The target was a YCII-related domain-containing protein from Micrococcaceae.

Target sequence: MPQFMISVWHAPGIQQRPTGPYGSEEEMQAAFQAVGEFNEQLQAEGAWVFACGLDAPELASVVDGRREEPRVTQGPLAKSMESMGGFWIVEASGPEQAREIATRASRACGQRVELRPLQG

Starting minibinder sequence: MKITEEQLEELYKATQSGDIDAAVKLVAKYVKTKEQRKQFKEYMAKKGVSESITKIYVIMARLKNNGMLTSNQREALKRMIQRKEKEEKQ

Computed backbone of the complex, before any changes:
Amino acid sequence: MPQFMISVWHAPGIQQRPTGPYGSEEEMQAAFQAVGEFNEQLQAEGAWVFACGLDAPELASVVDGRREEPRVTQGPLAKSMESMGGFWIVEASGPEQAREIATRASRACGQRVELRPLQG
Amino acid sequence: MKITEEQLEELYKATQSGDIDAAVKLVAKYVKTKEQRKQFKEYMAKKGVSESITKIYVIMARLKNNGMLTSNQREALKRMIQRKEKEEKQ
Repeated sequence: MPQFMISVWHAPGIQQRPTGPYGSEEEMQAAFQAVGEFNEQLQAEGAWVFACGLDAPELASVVDGRREEPRVTQGPLAKSMESMGGFWIVEASGPEQAREIATRASRACGQRVELRPLQG
Repeated sequence: MKITEEQLEELYKATQSGDIDAAVKLVAKYVKTKEQRKQFKEYMAKKGVSESITKIYVIMARLKNNGMLTSNQREALKRMIQRKEKEEKQ
């Protein structure tokens, strides 16, 4: 069955805020309630593969091992750009069902999401 | 399956211990289904814990099981519990 990544992205600095992308603690709490419900729906439908939140991009590192001496630099690969904050991996019968799932994910978390098919 | 009264009392005592992370782990262990969440909410209300505090524990436990809370988000929710506890004691 085809798999898709549904990912949430944030502008620089958003994940450092106590409420992240949300304007209040109440808004954050409501979004997390809706995400919990959405995750259970995915599992009940058999569409759940995996999901995880990512820590802030300041905790990332860029590792380049293409040369004799590997180079490691702190921070996200694309500086001063949006960075991935979290993702779901889902199974769907095709792109139409995947868009329906991504629509529900976007509504639950209150953020835009990127829907991308996995190679396979 | 229902949570036993002994397990509910264990959950309540954990939420009163001051160790929110430990309490969340225990909620995540025992409180997984809609019926179990209903049992937990009713028991906590009976013990005098506000619905708003109990709701945050349930949110943290549900998202912990699915790996969806970052460290910052977890700490923000813990601060919300602590703040609500302080406000409601006054």

Every structure and outcome here was a computed prediction, not a laboratory measurement.

With Arg37→Asn in helix 3, the binder was predicted to bind the target less readily. Arginine had formed a salt bridge with target Glu40, whereas asparagine found no lasting partner, probably because it lacked both the reach and the positive charge. The starting design remained the incumbent, the best design so far.

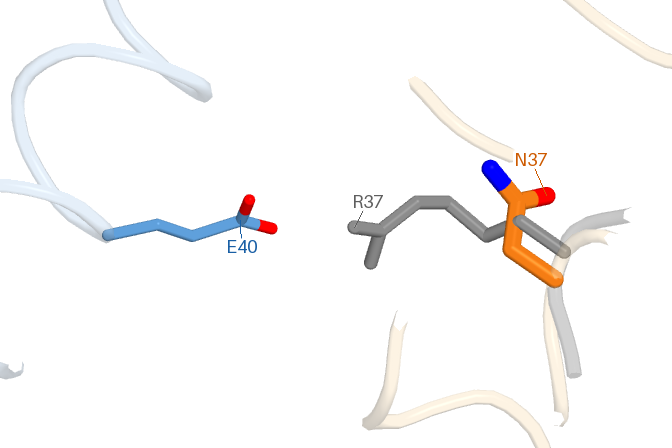
Binder Arg37→Asn near target Glu40, with the old side chain gray, the new one orange and the target residue blue. These views use one predicted model apiece and draw its polar contacts as dashes; some don't hold up in repeat predictions, and the text doesn't count them.

Once Met80→Asn was introduced in helix 5, the predicted interaction weakened sharply, and the variant was dropped. Methionine had rested against target Glu25 and Gln29. The variant could not be placed reliably on the target, so its contacts were unknown, but a short polar amide plausibly could not replace that packing.

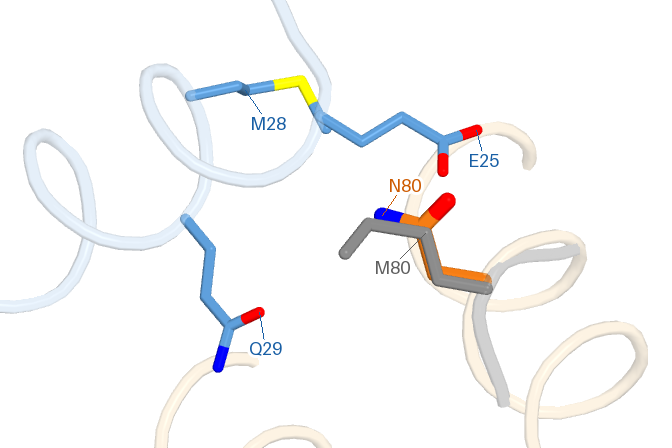
Met80→Asn, overlaid on the earlier design's pose, with target Glu25, Met28 and Gln29.

Asn66→Gln, in helix 4, brought a large predicted improvement and became the incumbent. Asparagine had leaned on target Trp48. Glutamine instead lay against target Asn39 and hydrogen-bonded to both that residue and the backbone of target Gly36, suggesting that one extra methylene brought the amide within reach of two partners. Binder Arg62 gave up its own bond to that backbone and settled against target Glu40, while binder Leu69 and Leu77 lost contact with target Phe32 and Met28, respectively.

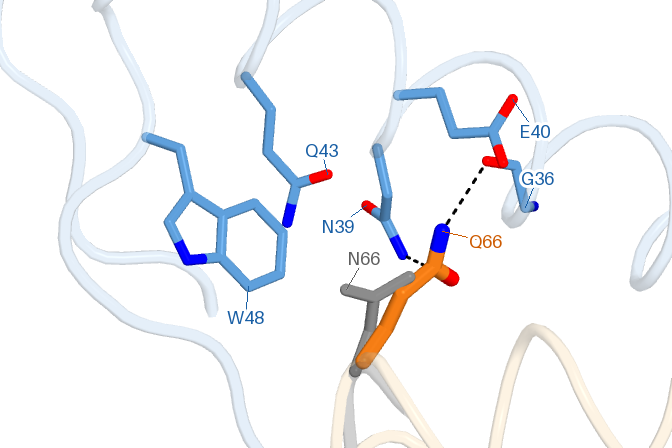
Asn66→Gln among target Gly36, Asn39, Glu40, Gln43 and Trp48.

Bearing Arg62→Gly in helix 4, the binder was expected to bind less strongly, so the incumbent stood. Arginine had covered target Gly36 and Glu40 and formed a salt bridge with the latter. Glycine, with no side chain, kept none of this, and its flexibility may also have loosened the helix.

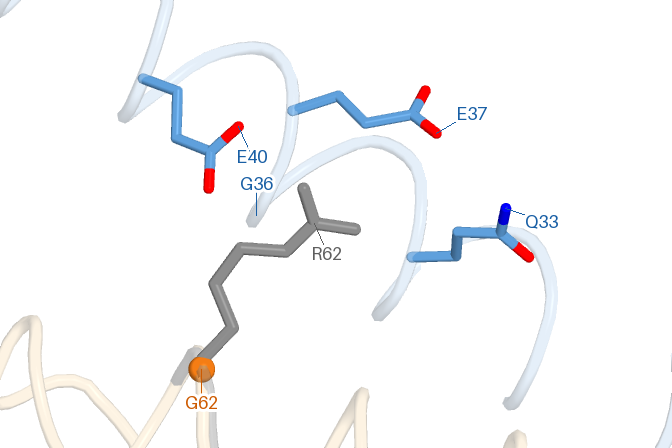
Arg62→Gly opposite target Gln33, Gly36, Glu37 and Glu40.

Modelling placed Arg83→Asn, in helix 5, about level with the incumbent, and it was not adopted. A salt bridge with target Glu25 gave way to a glancing contact with the same residue. That charge pair was apparently dispensable, as salt bridges exposed to water often are.

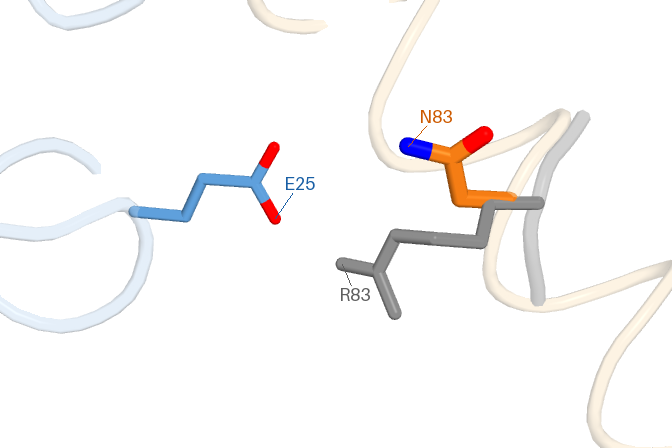
Arg83→Asn beside target Glu25.

When the binder took on Gln66→Gly, the result was a predicted decline in binding, and glutamine stayed. The hydrogen bonds to target Gly36 and Asn39 disappeared, and glycine only grazed target Trp48 and Ala51. Binder Arg62 shifted its packing from target Glu40 to Glu37, and binder Leu63 met target Val35, but these adjustments seemingly could not compensate.

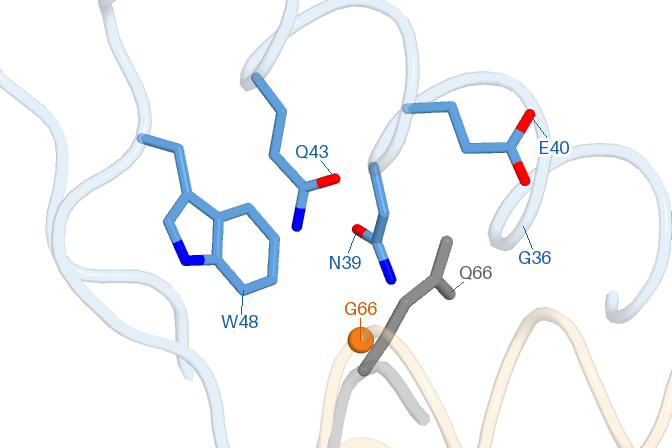
Gln66→Gly with target Gly36, Asn39 and Trp48.

With Arg79→Tyr in helix 5, the binder was predicted to bind much as before, and the incumbent was retained. Arginine had only brushed target Pro18, and tyrosine only brushed target Glu25. The aromatic ring apparently found no surface to cover.

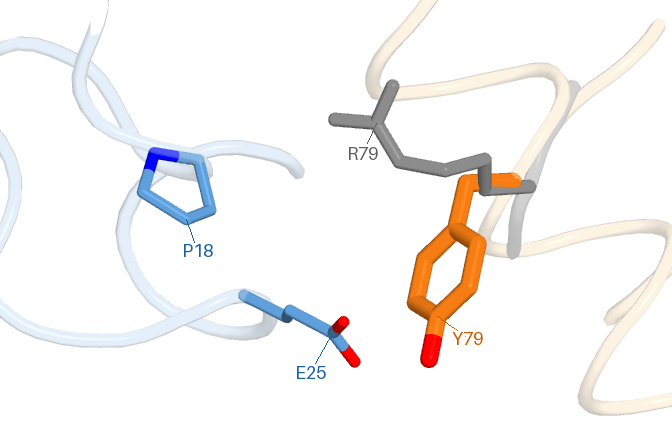
Arg79→Tyr near target Pro18 and Glu25.

After Lys34→Arg was introduced in helix 3, the modelled interaction persisted essentially unaltered, so lysine stayed. A faint contact with target Glu40 vanished although the positive charge was conserved. Merely lying near an acidic residue did not secure a salt bridge.

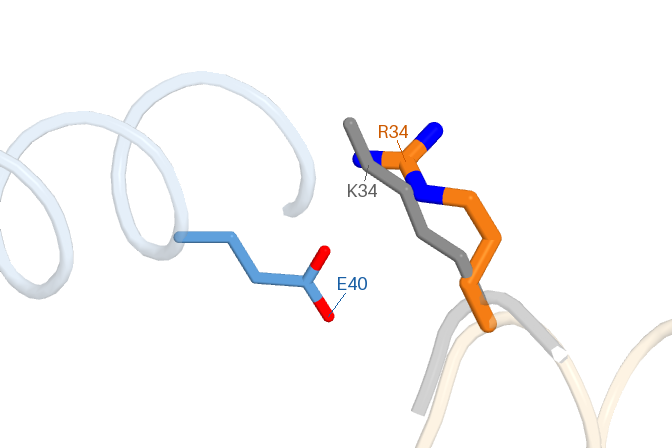
Lys34→Arg near target Glu40.

Gln66→Lys was a large predicted regression from the incumbent and was discarded. Lysine lay against target Trp48 and made neither of glutamine's hydrogen bonds. The earlier contacts of binder Arg62, Leu69 and Leu77 with target Gly36, Phe32 and Met28 returned, while binder Arg62 and Thr70 lost their packing against target Glu40 and Gly53. Length alone was evidently insufficient. An amide can both donate and accept hydrogen bonds, whereas lysine's charged tip can only donate, which may have suited this site poorly.

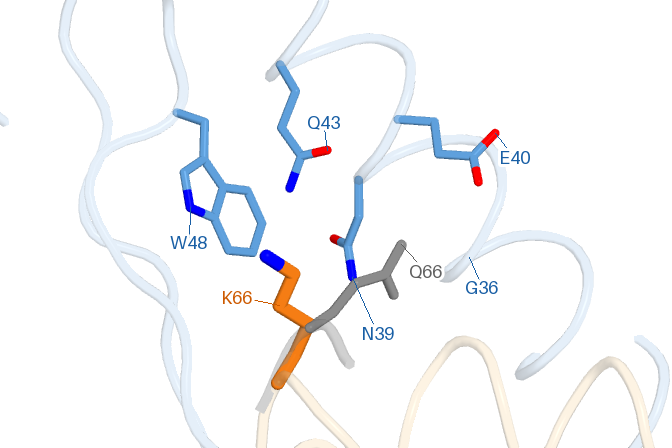
Gln66→Lys with target Gly36, Asn39, Glu40 and Trp48.

Carrying Arg83→Val, the binder was expected to bind less strongly, and arginine was kept. Valine lost all steady contact with target Glu25. Since asparagine had surrendered the same salt bridge without a clear penalty, that loss alone did not explain the result. A hydrophobic, beta-branched side chain may simply have been a poor fit at this helical position.

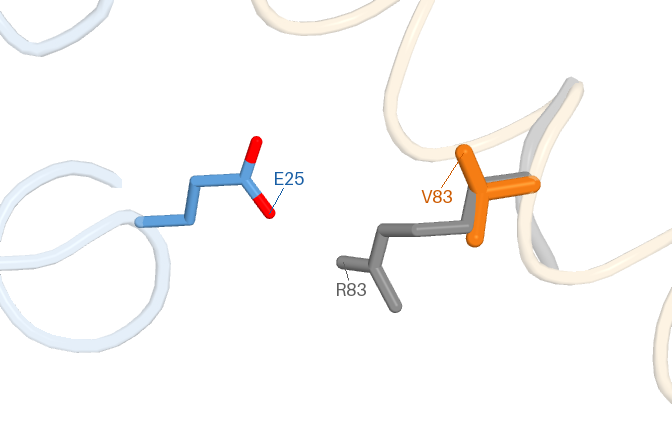
Arg83→Val beside target Glu25.

The prediction for Arg62→Tyr placed it far below the incumbent, and it was rejected. Tyrosine still covered target Gly36 and Glu40, with a hydrogen bond to Glu40 replacing the salt bridge. These contacts did not explain why it fared worse than glycine, though the bulky, rigid ring may have been hard to accommodate.

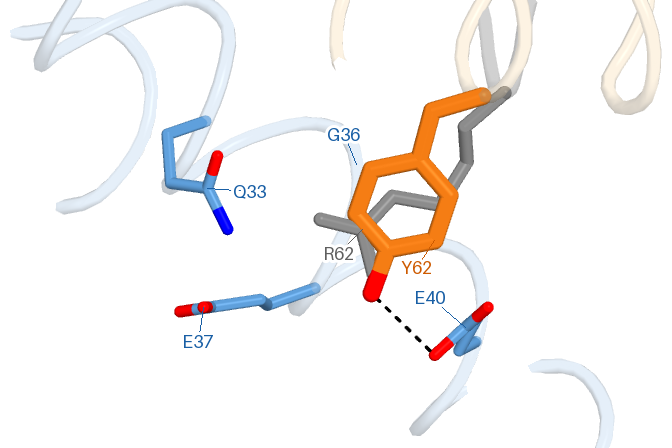
Arg62→Tyr opposite target Gln33, Gly36, Glu37 and Glu40.

Giving the binder Gln66→Leu resulted in a large loss of predicted binding, so glutamine again stayed. Leucine fitted against target Asn39 and Trp48, but its side chain could form no hydrogen bonds, and binder Arg62 lost its packing against target Glu40. Together with asparagine, glycine and lysine, this suggested that the site needed an amide held at glutamine's length.

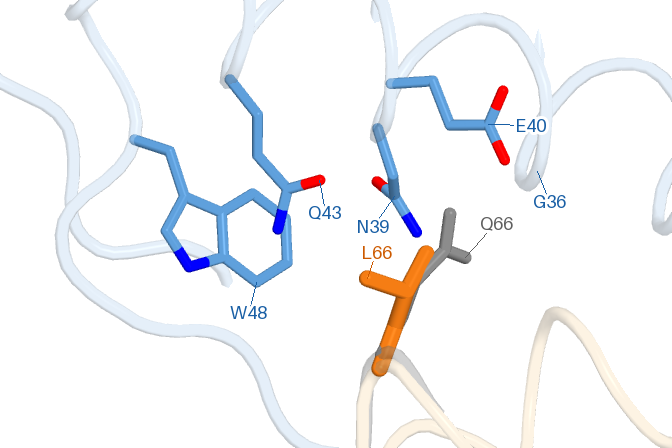
Gln66→Leu with target Gly36, Asn39, Glu40 and Trp48.

With Arg79→Lys, the binder was predicted to bind about as readily as before, and the substitution was not carried forward. The marginal contact with target Pro18 disappeared. Elsewhere, the backbone of binder Ser71 gained a hydrogen bond to target Asp55, showing that an added bond need not bring a net gain.

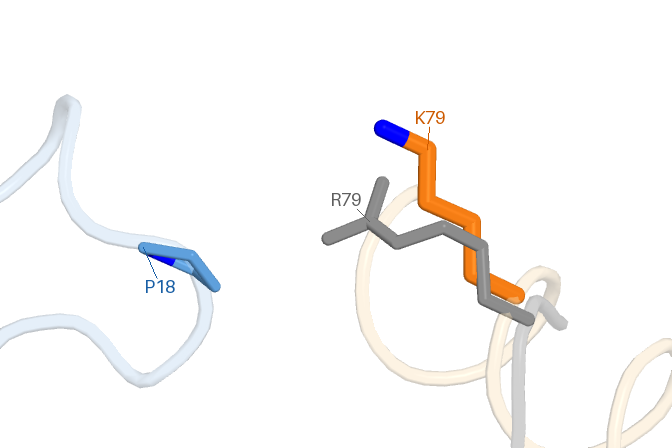
Arg79→Lys near target Pro18.

Once Arg79→Met was in place, the computed interaction remained about the same, leaving the incumbent unchanged. Methionine removed the charge and the light touch on target Pro18 without finding another partner. Aromatic, basic and hydrophobic replacements had all been tolerated, so this position probably contributed little.

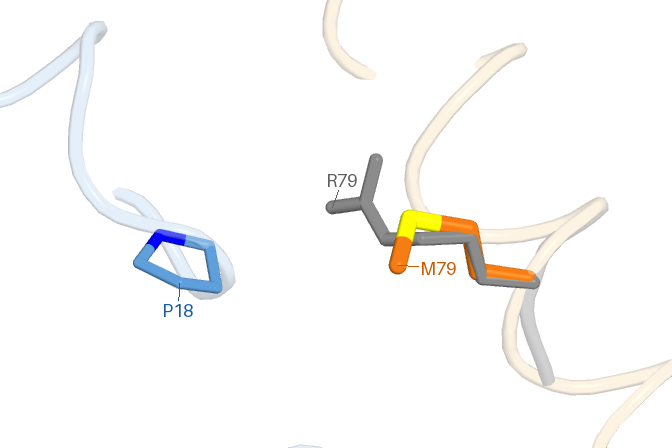
Arg79→Met near target Pro18.

Met80→His was a predicted step back from the incumbent and was set aside. Histidine preserved the packing against target Glu25 but exchanged that against target Gln29 for a hydrogen bond. The penalty was smaller than asparagine's had been, consistent with a site that preferred a long, flexible, nonpolar chain and accepted a polar ring as a partial substitute.

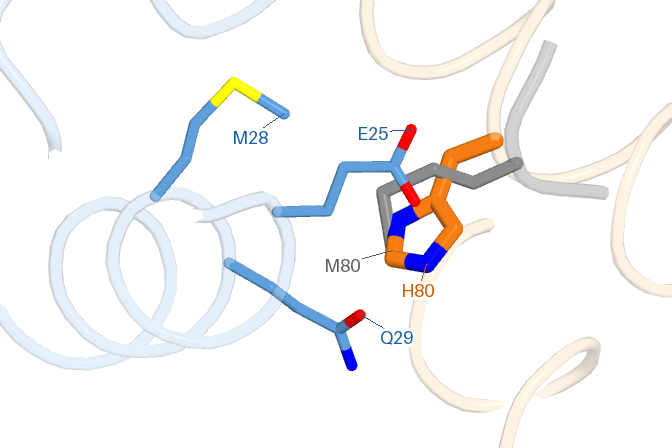
Met80→His with target Glu25, Met28 and Gln29.

Bearing Asn72→Phe in helix 5, the binder was predicted to bind more strongly, and this variant, which retained Gln66, became the incumbent. Asparagine had hydrogen-bonded to the backbone of target Gln15. Phenylalanine instead nestled against the target's loop residues Pro18, Thr19 and Gly20 and its helical residues Met28 and Phe32. Burying this largely nonpolar surface probably outweighed the lost hydrogen bond.

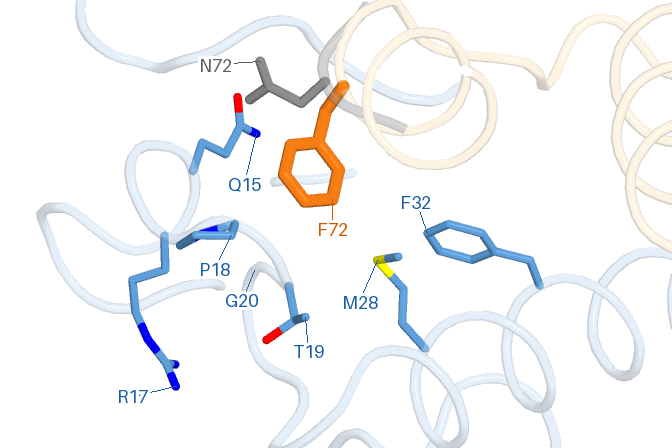
Asn72→Phe among target Gln15, Pro18, Thr19, Gly20, Met28 and Phe32.

Modelling put Arg62→Val roughly level with the new incumbent, and arginine was retained. Valine kept the packing against target Gly36 but lost both the packing and the salt bridge with target Glu40. Set beside glycine and tyrosine, this suggested that covering Gly36 without a bulky ring mattered more than charge. The comparison was imperfect, because only valine was tried with binder Phe72 present.

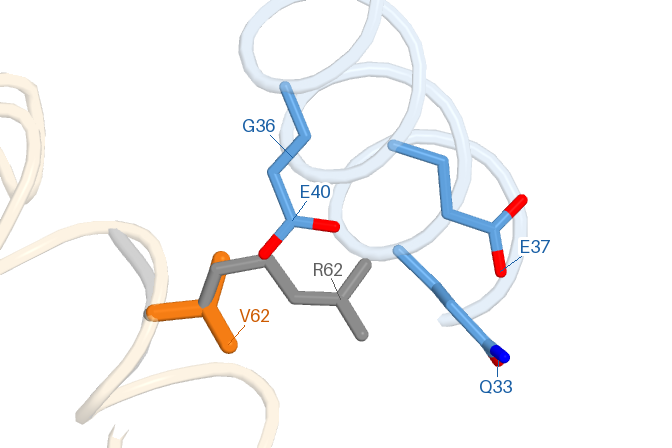
Arg62→Val opposite target Gln33, Gly36, Glu37 and Glu40.

When the binder took on Ile59→Ala in helix 4, predicted binding fell steeply, and the variant was dropped. Isoleucine had spanned target Gln29, Phe32 and Gln33, while alanine held none of them. Binder Ile56 picked up contact with target Gln29, but this probably could not make up for the missing hydrophobic bulk.

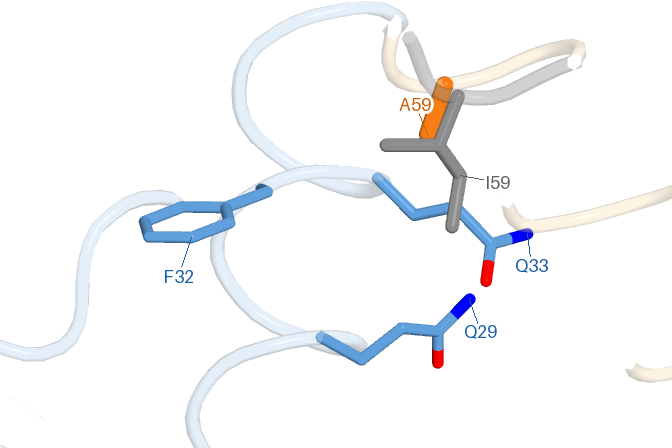
Ile59→Ala facing target Gln29, Phe32 and Gln33.

With Lys32→His in a loop, the binder was expected to bind as before, and the incumbent held. Both side chains only skimmed target Glu40, so the position seemed too peripheral for this change to matter.

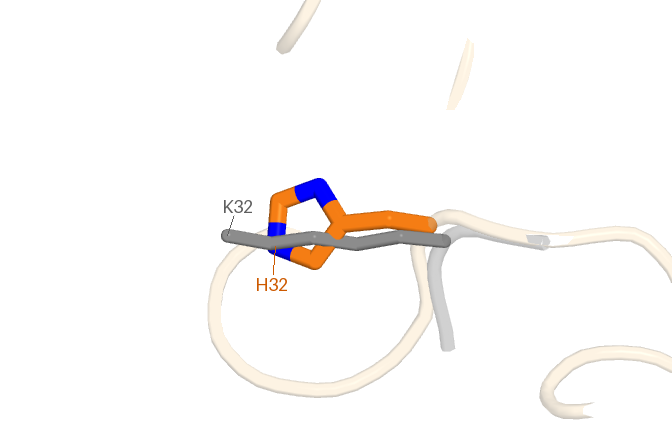
Lys32→His, with no target residue close enough to be drawn.

The best design overall carried Asn66→Gln + Asn72→Phe. It was predicted to bind far better than the starting design, with a confidently modelled interface.

Final sequence: MKITEEQLEELYKATQSGDIDAAVKLVAKYVKTKEQRKQFKEYMAKKGVSESITKIYVIMARLKNQGMLTSFQREALKRMIQRKEKEEKQ

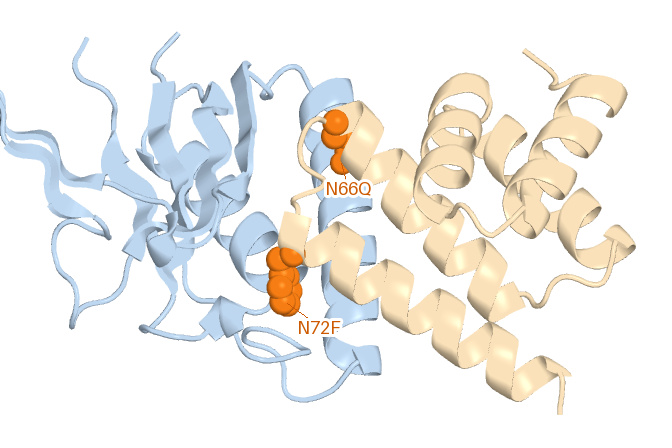
The final complex, with the target pale blue, the binder pale orange and the side chains changed by Asn66→Gln + Asn72→Phe as orange spheres.

The predictions favored a binder that combined nonpolar packing along the target helix from Glu25 to Gln33 with well-placed polar groups farther along it. For packing, they favored isoleucine's bulk at binder position 59, methionine's flexible chain at 80, and phenylalanine at 72, between the target's Pro18 loop and its Met28 and Phe32. Binder Leu63, Gln73 and Leu77 also surrounded target Phe32, and binder Met68 lay against target Ala51, Cys52 and Trp88, although these positions were never varied.

For polar contacts, the predictions favored glutamine at binder position 66, reaching target Gly36 and Asn39, and arginine at 37, paired with target Glu40. Binder position 62 accepted arginine or valine, position 83 accepted arginine or asparagine, and positions 32, 34 and 79 were indifferent to the substitutions tried. The predictions argued against shrinking binder Ile59, putting polar residues at 80, replacing Gln66, and using asparagine at 37, glycine or tyrosine at 62, or valine at 83.